Student: The target is a bacterial DUF1905 domain-containing protein: MKNEGMKFEFSAKPYHYSATEGMVGWVFVSLPKEISIDIRNIFKCLEEGWGRLKVTAIIGNTQWQTAIWFDTKQDTYLLPLKAAVRKKECIELNKPLQVIVCV

The starting antibody Fv, with each chain numbered sequentially, is: VH: EVQLVQSGAEVKKPGESLKISCKGSGYSFTSYIIGWVRQMPGKGLEWMGIIVPRRSIARYSPSFQGQVTISADKSISTAYLQWSSLKASDTAMYYCARARTMTLYLLSFAYWGQGTLVTVSS VL: QSVLTQPPSVSGAPGQRVTISCTGSSSNGIRFLGFHWYQQLPGTAPKLLIYGNDKRPSGVPDRFSGSKSGTSASLAITGLQSEDEADYYCQSREVSKVILVFGGGTKLTVL

Structure prediction before any mutation:
């Protein structure tokens, strides 16, 4: 739903992360620090546990309801890219990706 | 097209409450930030705060934090500015203004209401 | 506290060029995110004249231009006309906060 909420547009490179060796990891993008600070300055009161904030994400022709999580080590939000979205949009690790997050 | 229509002029006494309105039309009300700006007689523009109407989240200038309440009723596409107890120093013109774009980046105000004159005198 | 300083007044003759400065002062190295300019004709609401340092909204003549250098911004008006007589305000935002700041305003007089 393209006319809902405040839009934050950025480019980021997807990366793989696994906290535990041998476990299936996750693919993320990090929101730029300045955008992350802007989001948090307005919407921190809506965060749930672990800095979780509900968003609508848009990449290419795919729009889905998801969440971002605040990473206190980097002061950035992280957006997970689920496998179905990566497959549909042909998303490749370490290549620039245009992302819109609506809060 | 895009219009912001503010409520009419007010003449009040110190200590009275007041809530003034700003009705947006011609656009998706919940998609854009609305800001409030004070202009005291013969003075410049002062940013008071903003409202994010979709989430009913207000943010205030430090100078106005705790002095006013900014709110919105998205069902009628209306933003509000209110005082619980007016002071003579609140005498001013008050403008609402809509952000140029849907983003916080390079926030500027492209559309302005006509202003609401508030006079507070004993 | 962030402050944008403008000269209180400027003047120019018809056809001439004038500039209006907007200088940010910051303690602790606060950065500003873009500069915008508004024109306020007597008795009217402000009108967005320049956004994003140097961009003109549709309908604003190209004799109005903006620029930025460091923490300072400048509005230039060429081919000055009598209807340009107005108050002009710069506005910016602190990079790391949701804090907007207007300059004190500049009264332009056309001689």
């Amino acid at each position: 739903m393209k006319n809902e909420g405040m839009k934050f547009e950025f480019s980021a490179k997807p990366y793989h992360y696994s906290a535990t060796e041998g476990m299936v990891g996750w693919v993320f993008v990090s929101l730029p620090k300045e955008i992350s600070i802007d989001i948090r300055n307005i919407f921190k009161c809506l965060e749930e546990g672990w800095g979780r904030l509900k968003v609508t994400a848009i990449i290419g022709n795919t729009q889905w309801q998801t969440a971002i999580w605040f990473d206190t080590k980097q002061d950035t939000y992280l957006l997970p890219l689920k496998a179905a979205v990566r497959k549909k949009e042909c998303i490749e690790l370490n290549k620039p990706l245009q992302v819109i997050v609506c809060v | 097209e895009v219009q912001l229509v503010q409520s009419g002029a007010e003449v009040k006494k110190p200590g009275e409450s007041l809530k003034i309105s700003c009705k947006g039309s011609g656009y998706s009300f919940t998609s854009y930030i609305i800001g409030w700006v004070r202009q005291m007689p013969g003075k410049g523009l002062e940013w008071m705060g903003i409202i994010v109407p979709r989430r009913s989240i207000a943010r205030y200038s430090p100078s106005f934090q705790g002095q006013v309440t900014i709110s919105a009723d998205k069902s009628i596409s209306t933003a509000y500015l209110q005082w619980s107890s007016l002071k003579a120093s609140d005498t001013a013109m008050y403008y609402c203004a809509r952000a140029r774009t849907m983003t916080l980046y390079l926030l500027s105000f492209a559309y302005w209401g006509q202003g609401t004159l508030v006079t507070v005198s004993s | 506290q962030s402050v944008l300083t403008q000269p209180p007044s400027v003047s120019g003759a018809p056809g001439q060029r004038v500039t209006i400065s907007c200088t940010g002062s910051s303690s602790n190295g606060i950065r500003f995110l873009g500069f915008h300019w508004y024109q306020q004709l007597p008795g009217t609401a402000p009108k967005l004249l320049i956004y994003g340092n140097d961009k003109r909204p549709s309908g604003v003549p190209d004799r109005f231009s903006g620029s930025k250098s460091g923490t300072s911004a400048s509005l230039a008006i060429t081919g000055l006309q009598s209807e340009d007589e107005a108050d002009y305000y710069c506005q910016s935002r602190e990079v790391s906060k949701v804090i907007l700041v207007f300059g004190g305003g500049t009264k332009l007089t056309v001689l």

Tutor: All structures and binding effects discussed here are inferred by computation rather than measured.

Student: Does R to Y at light position 93, together with S to G at light position 96, sacrifice binding strength?

Tutor: No, predicted strength is preserved. Light R93 forms a salt bridge with target D38, and tyrosine replaces it with a hydrogen bond and packing against the same residue. Glycine loses the backbone hydrogen bond from light position 96 to target N41. Gains and losses may offset each other, and the starting design remains the current lead.

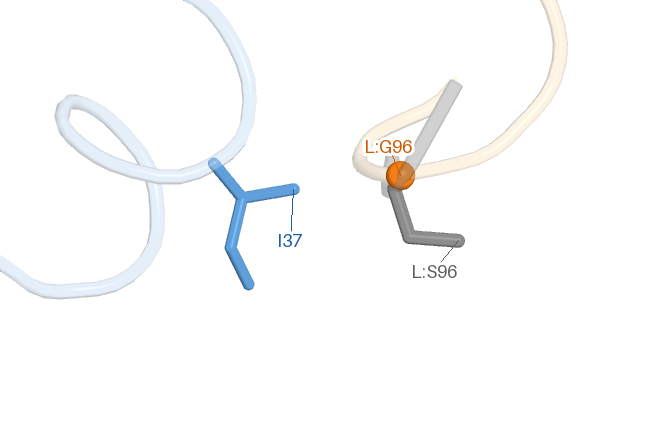
S to G at light position 96 beside target I37, with the old side chain in gray, the new residue in orange and the target in blue. Dashes in these pictures mark polar contacts in a single prediction; the text counts only contacts that most of the models share.

Student: Does R to S at light position 93 disrupt association with the target?

Tutor: Yes, predicted association suffers. The variant cannot be placed reliably, so its contacts are unknown. Serine is short and uncharged, and probably cannot replace the salt bridge to target D38.

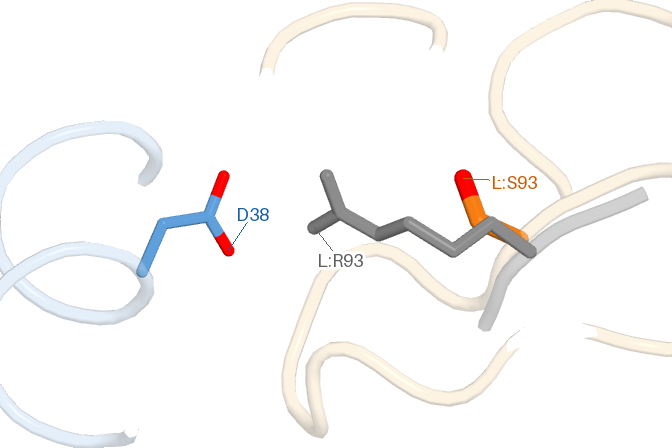
R to S at light position 93, with target D38.

Student: Compare V to K at light position 98 with the current lead. Which binds more tightly?

Tutor: The current lead is predicted to. Light V98 rests against I42 on a target helix, while the lysine variant has no dependable binding arrangement. A long, charged side chain plausibly suits that hydrophobic spot poorly.

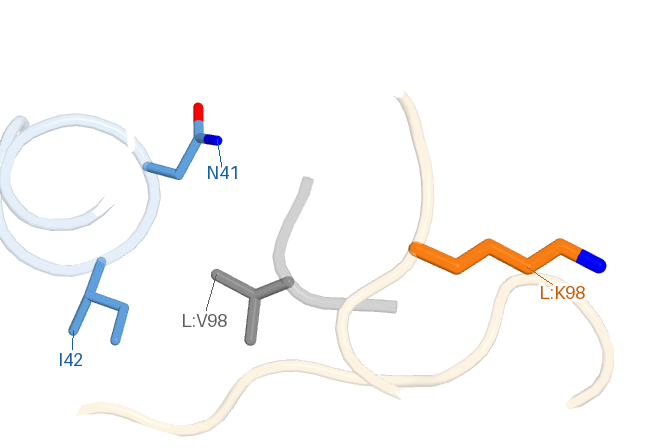
V to K at light position 98, laid onto the earlier design's pose, with target N41 and I42.

Student: If M to R at heavy position 102 were adopted, would it be worth keeping?

Tutor: Yes, predicted binding improves greatly, and this variant becomes the current lead. Methionine offers a backbone-to-backbone hydrogen bond with target K7. Arginine keeps it, adds hydrogen bonds to target N3 and the backbone of E4 and G5, and lies against N3, E4 and K7. Its reach and its hydrogen-bond donors seem to suit this loop well enough to outweigh the nearby positive charge of K7.

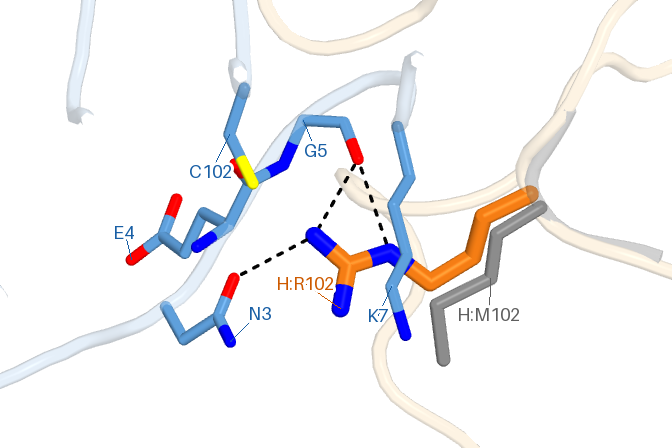
M to R at heavy position 102, with target N3, E4, G5 and K7.

Student: Does R to K at heavy position 55 leave binding intact?

Tutor: Yes, predicted binding is essentially untouched, and the lead stays as it is. Heavy R55 touches target F43, L46 and V103 and hydrogen-bonds to the backbone of target K54. Lysine retains only the L46 contact, which suggests that arginine's other interactions bring little net benefit.

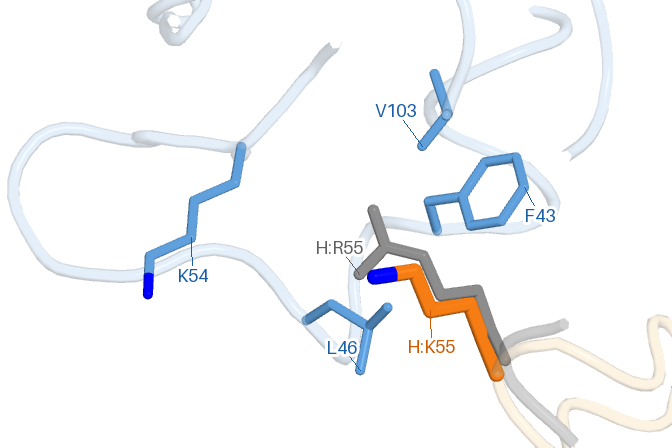
R to K at heavy position 55, with target F43, L46, K54 and V103.

Student: Does R to Q at heavy position 102 sacrifice binding strength?

Tutor: Yes, computed strength falls. Glutamine still touches target K7 and hydrogen-bonds to the backbone of G5 and K7, but the contacts with N3 and E4 disappear. Removing the like charge beside K7 apparently does not compensate for a shorter side chain that engages less of the loop.

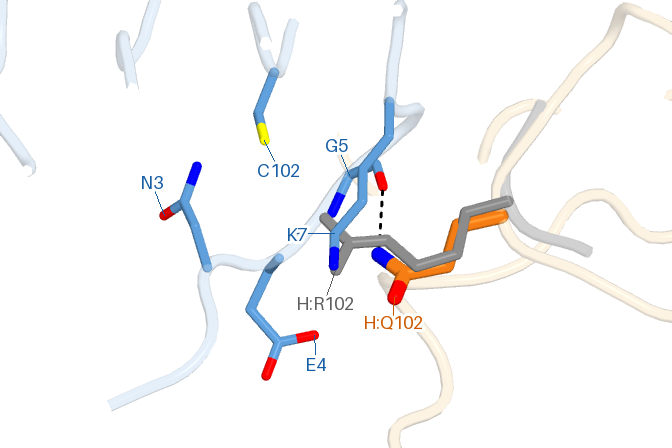
R to Q at heavy position 102, with target N3, E4, G5 and K7.

Student: Does T to S at heavy position 30 disrupt association?

Tutor: No, modelled association is about the same, so the lead keeps threonine. Heavy T30 hydrogen-bonds to target E4, whereas serine only grazes E4 and G5. Neighbouring heavy S31 gains a hydrogen bond to the G5 backbone, which may make up the difference.

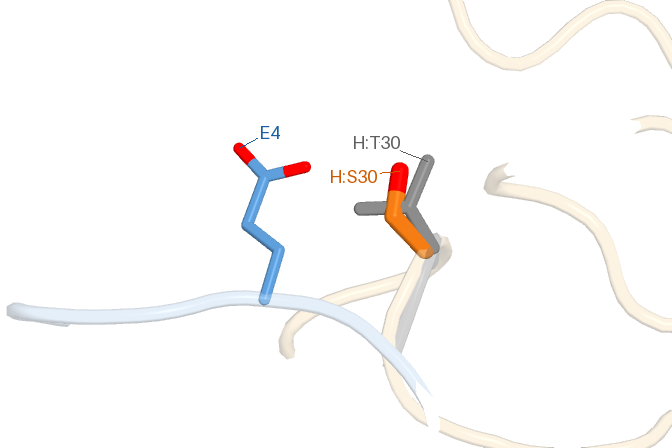
T to S at heavy position 30, with target E4.

Student: Take R to Y at heavy position 59 plus S to R at light position 96. Which binds more tightly, that variant or the current lead?

Tutor: The current lead, by a wide predicted margin. Heavy R59 hydrogen-bonds to the backbone of target N41 and I42 and leans on I42, while tyrosine keeps only the N41 bond. At light position 96, arginine gives up the backbone bond to N41, touches target I37 and forms a salt bridge with E34, but sits near the target's positive K33. Repulsion or lost packing could be responsible, and the paired swaps leave that unresolved.

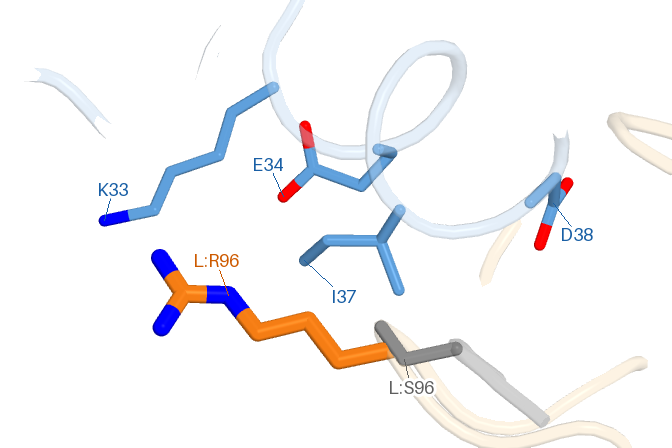
S to R at light position 96, with target K33, E34, I37 and D38.

Student: Would R to N at heavy position 59 be worth keeping for binding?

Tutor: Not especially; predicted binding barely changes, and the swap is not carried forward. Asparagine loses the hydrogen bonds to the backbone of target N41 and I42 but stays against I42. Those bonds therefore look dispensable.

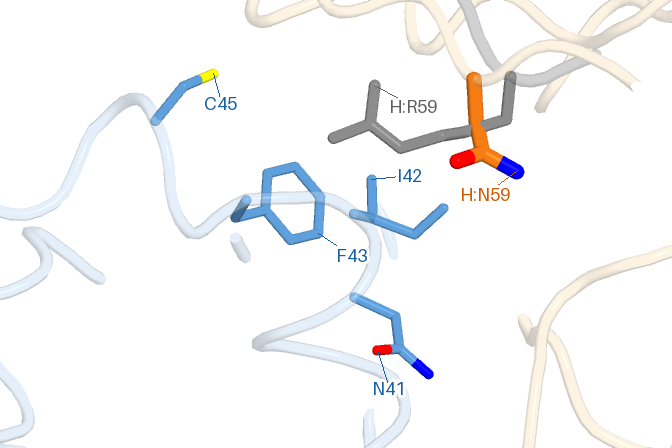
R to N at heavy position 59, with target N41, I42, F43 and C45.

Student: Does I to L at heavy position 57, with S to G at light position 96, leave binding intact?

Tutor: Yes, it is expected to stay much the same, and the lead is unchanged. Leucine covers the same target residues as isoleucine, namely I42, F43, C45 and L46, as suits a similarly sized hydrophobic side chain. In this variant glycine keeps the bond to target N41, which comes from the binder's backbone and needs no side chain.

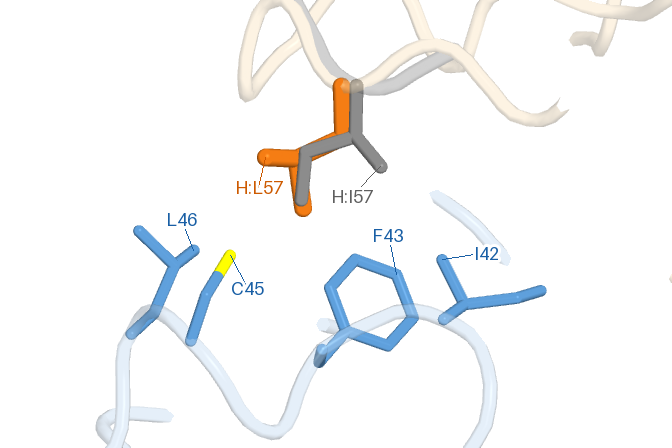
I to L at heavy position 57, with target I42, F43, C45 and L46.

Student: Does I to E at heavy position 33 sacrifice binding strength?

Tutor: Yes, the predicted loss is large. Heavy I33 sits against target M6, a nonpolar pairing. The glutamate variant yields no trustworthy pose, but a likely explanation is the cost of burying a negative charge against methionine.

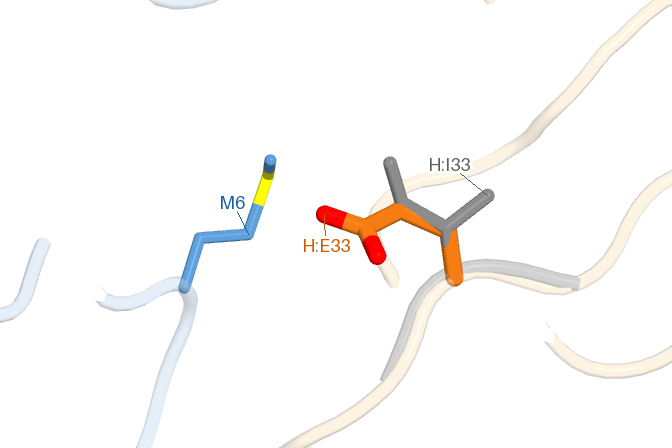
I to E at heavy position 33, laid onto the earlier design's pose, with target M6.

Student: Does T to A at heavy position 103, with S to N at light position 96, disrupt association?

Tutor: No, predicted association improves, and both swaps enter the current lead. Heavy position 103 only brushes target M6 and K7 with either residue. Light N96 keeps the backbone hydrogen bond to target N41 and adds packing against I37. That extra contact with the helix may help, though neither swap is tested alone, so neither can take the credit.

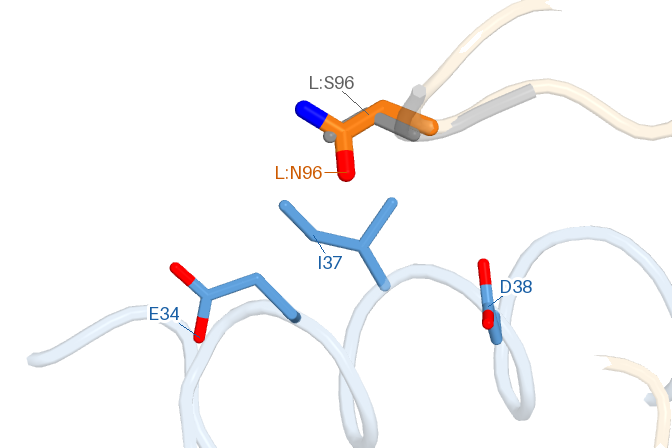
S to N at light position 96, with target E34, I37 and D38.

Student: Between V to W at light position 98 and the current lead, which binds more tightly?

Tutor: The lead does, according to the predictions. Valine and tryptophan both contact target N41 and I42, but with tryptophan, light N96 loses its contact with target I37 and heavy R59 loses its bond to the I42 backbone. Other contacts appear elsewhere, so the picture is mixed, but the bulky ring may unsettle its neighbours.

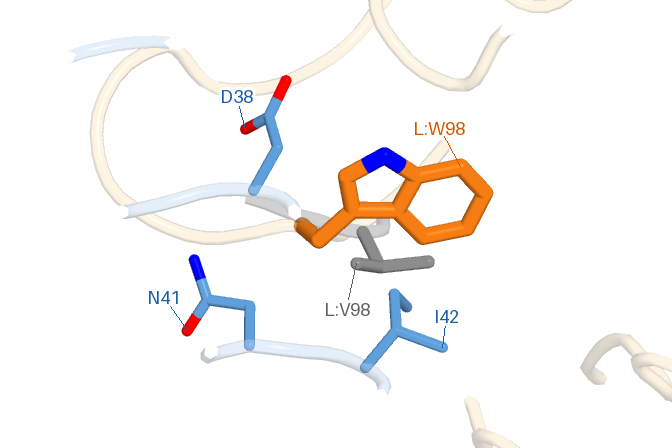
V to W at light position 98, with target D38, N41 and I42.

Student: If R to L at light position 93 were adopted, would it be worth keeping?

Tutor: No, predicted binding declines sharply. No reliable pose emerges, and leucine cannot reproduce arginine's salt bridge with target D38. Taken with the serine and tyrosine variants, this suggests that the position needs both reach and a polar tip.

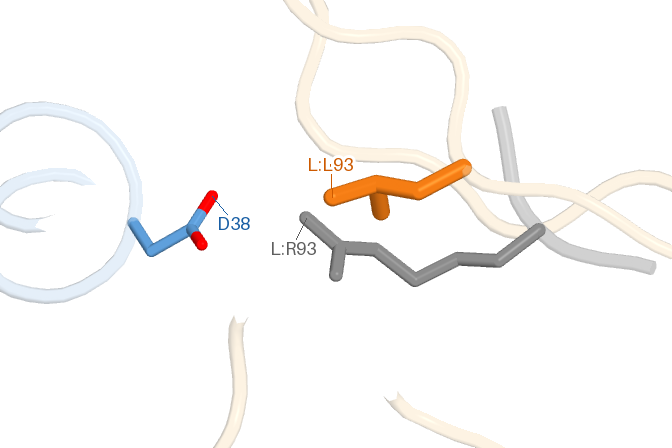
R to L at light position 93, with target D38.

Student: Does R to H at heavy position 55 leave binding intact?

Tutor: Yes, and predicted binding improves, so histidine joins the current lead. It keeps arginine's contacts with target F43, L46 and V103 while dropping the hydrogen bond to the K54 backbone. A compact, mostly neutral ring may suit this hydrophobic patch better than charged arginine or lysine, although the contacts alone do not explain the gain.

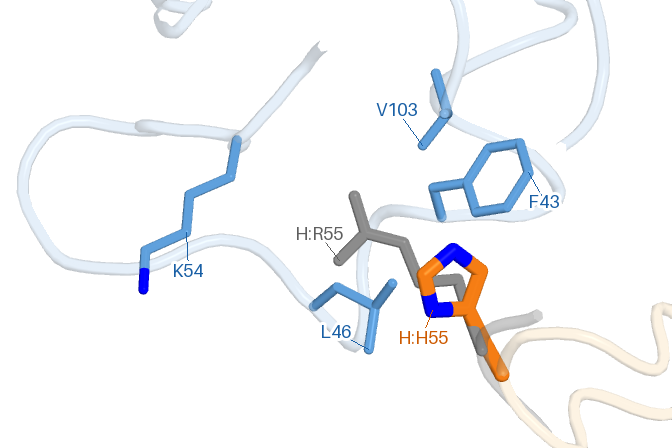
R to H at heavy position 55, with target F43, L46, K54 and V103.

Student: Does R to S at heavy position 102, with K to L at light position 97, sacrifice binding strength?

Tutor: Yes, computed strength drops steeply. Serine retains the backbone pairing with target K7 but loses the packing on it and the hydrogen bonds to target N3 and G5. The salt bridge from heavy R54 to target E4 also goes. Light position 97 hardly reaches target N41 with either residue, so the heavy swap is the likelier cause, though it is not isolated here.

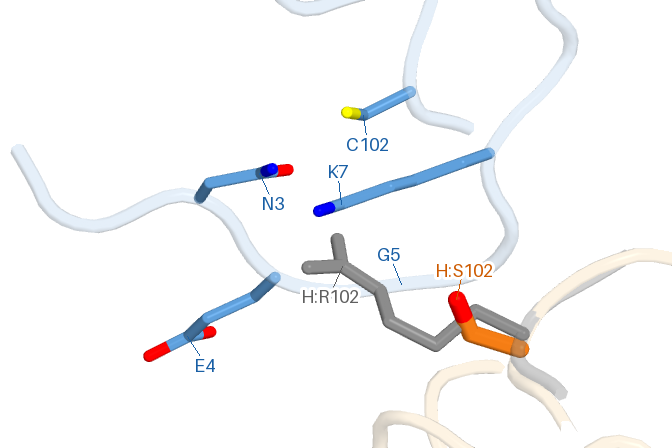
R to S at heavy position 102, with target N3, E4, G5 and K7.

Student: Does R to I at heavy position 59 disrupt association?

Tutor: No, predicted association is unaffected, and arginine stays in the lead. Like asparagine, isoleucine gives up the hydrogen bonds to the backbone of target N41 and I42 while still resting on I42. Packing seems to matter more here than those bonds.

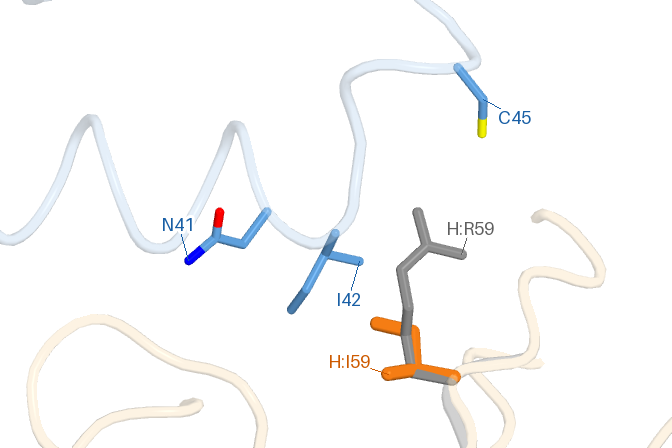
R to I at heavy position 59, with target N41, I42 and C45.

Student: Compare L to I at heavy position 104 with the current lead. Which binds more tightly?

Tutor: Neither; they look equivalent in the predictions, so leucine stays. Both lie against target D38 and I42. Isoleucine also reaches target M6, with no evident benefit.

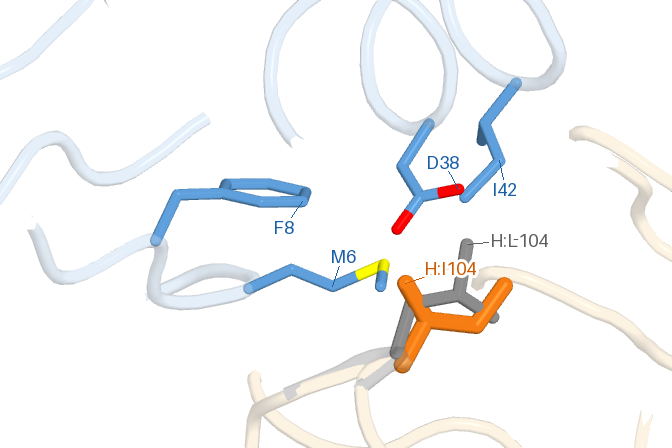
L to I at heavy position 104, with target M6, F8, D38 and I42.

Student: Which design ranks best overall?

Tutor: The one combining M to R at heavy position 102, T to A at heavy position 103, R to H at heavy position 55 and S to N at light position 96. It is predicted to bind far better than the start, with a confidently modelled interface. Its sequence is: VH: EVQLVQSGAEVKKPGESLKISCKGSGYSFTSYIIGWVRQMPGKGLEWMGIIVPRHSIARYSPSFQGQVTISADKSISTAYLQWSSLKASDTAMYYCARARTRALYLLSFAYWGQGTLVTVSS VL: QSVLTQPPSVSGAPGQRVTISCTGSSSNGIRFLGFHWYQQLPGTAPKLLIYGNDKRPSGVPDRFSGSKSGTSASLAITGLQSEDEADYYCQSREVNKVILVFGGGTKLTVL

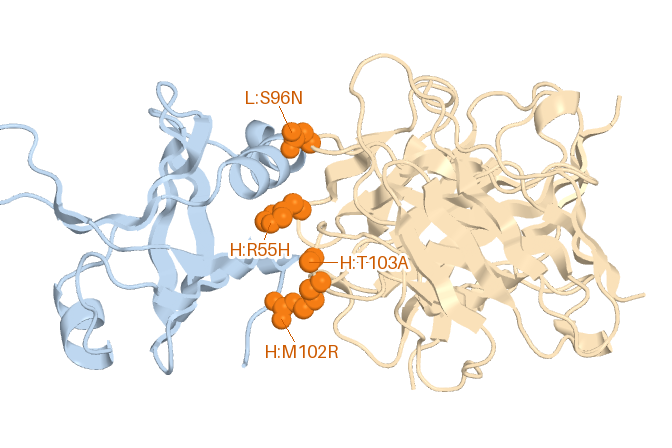
The whole final complex, with the target in pale blue, the binder in pale orange and the side chains that differ from the start as orange spheres.

Student: What does this target want from a binder?

Tutor: The predictions favor engaging two areas. Along the target's loop and strand from N3 to K7, they favor a long hydrogen-bond donor at heavy position 102, where arginine is the best residue tried, and a hydrophobic side chain at heavy position 33 against target M6. Heavy R54 adds a salt bridge to target E4, though no variant tests it.

On the helical surface, they favor a long, polar partner for target D38 at light position 93, either arginine or perhaps tyrosine, and compact valine at light position 98 against target I42. The patch around target F43 and L46 suits histidine at heavy position 55 and isoleucine or leucine at heavy position 57. Light N96 and heavy A103 are favored as a pair, while heavy positions 30, 59 and 104 tolerate the single swaps tried.

The predictions argue against putting a charge at heavy position 33 or light position 98, adding a bulky ring at light position 98, shortening heavy R102 or light R93, and combining heavy Y59 with light R96.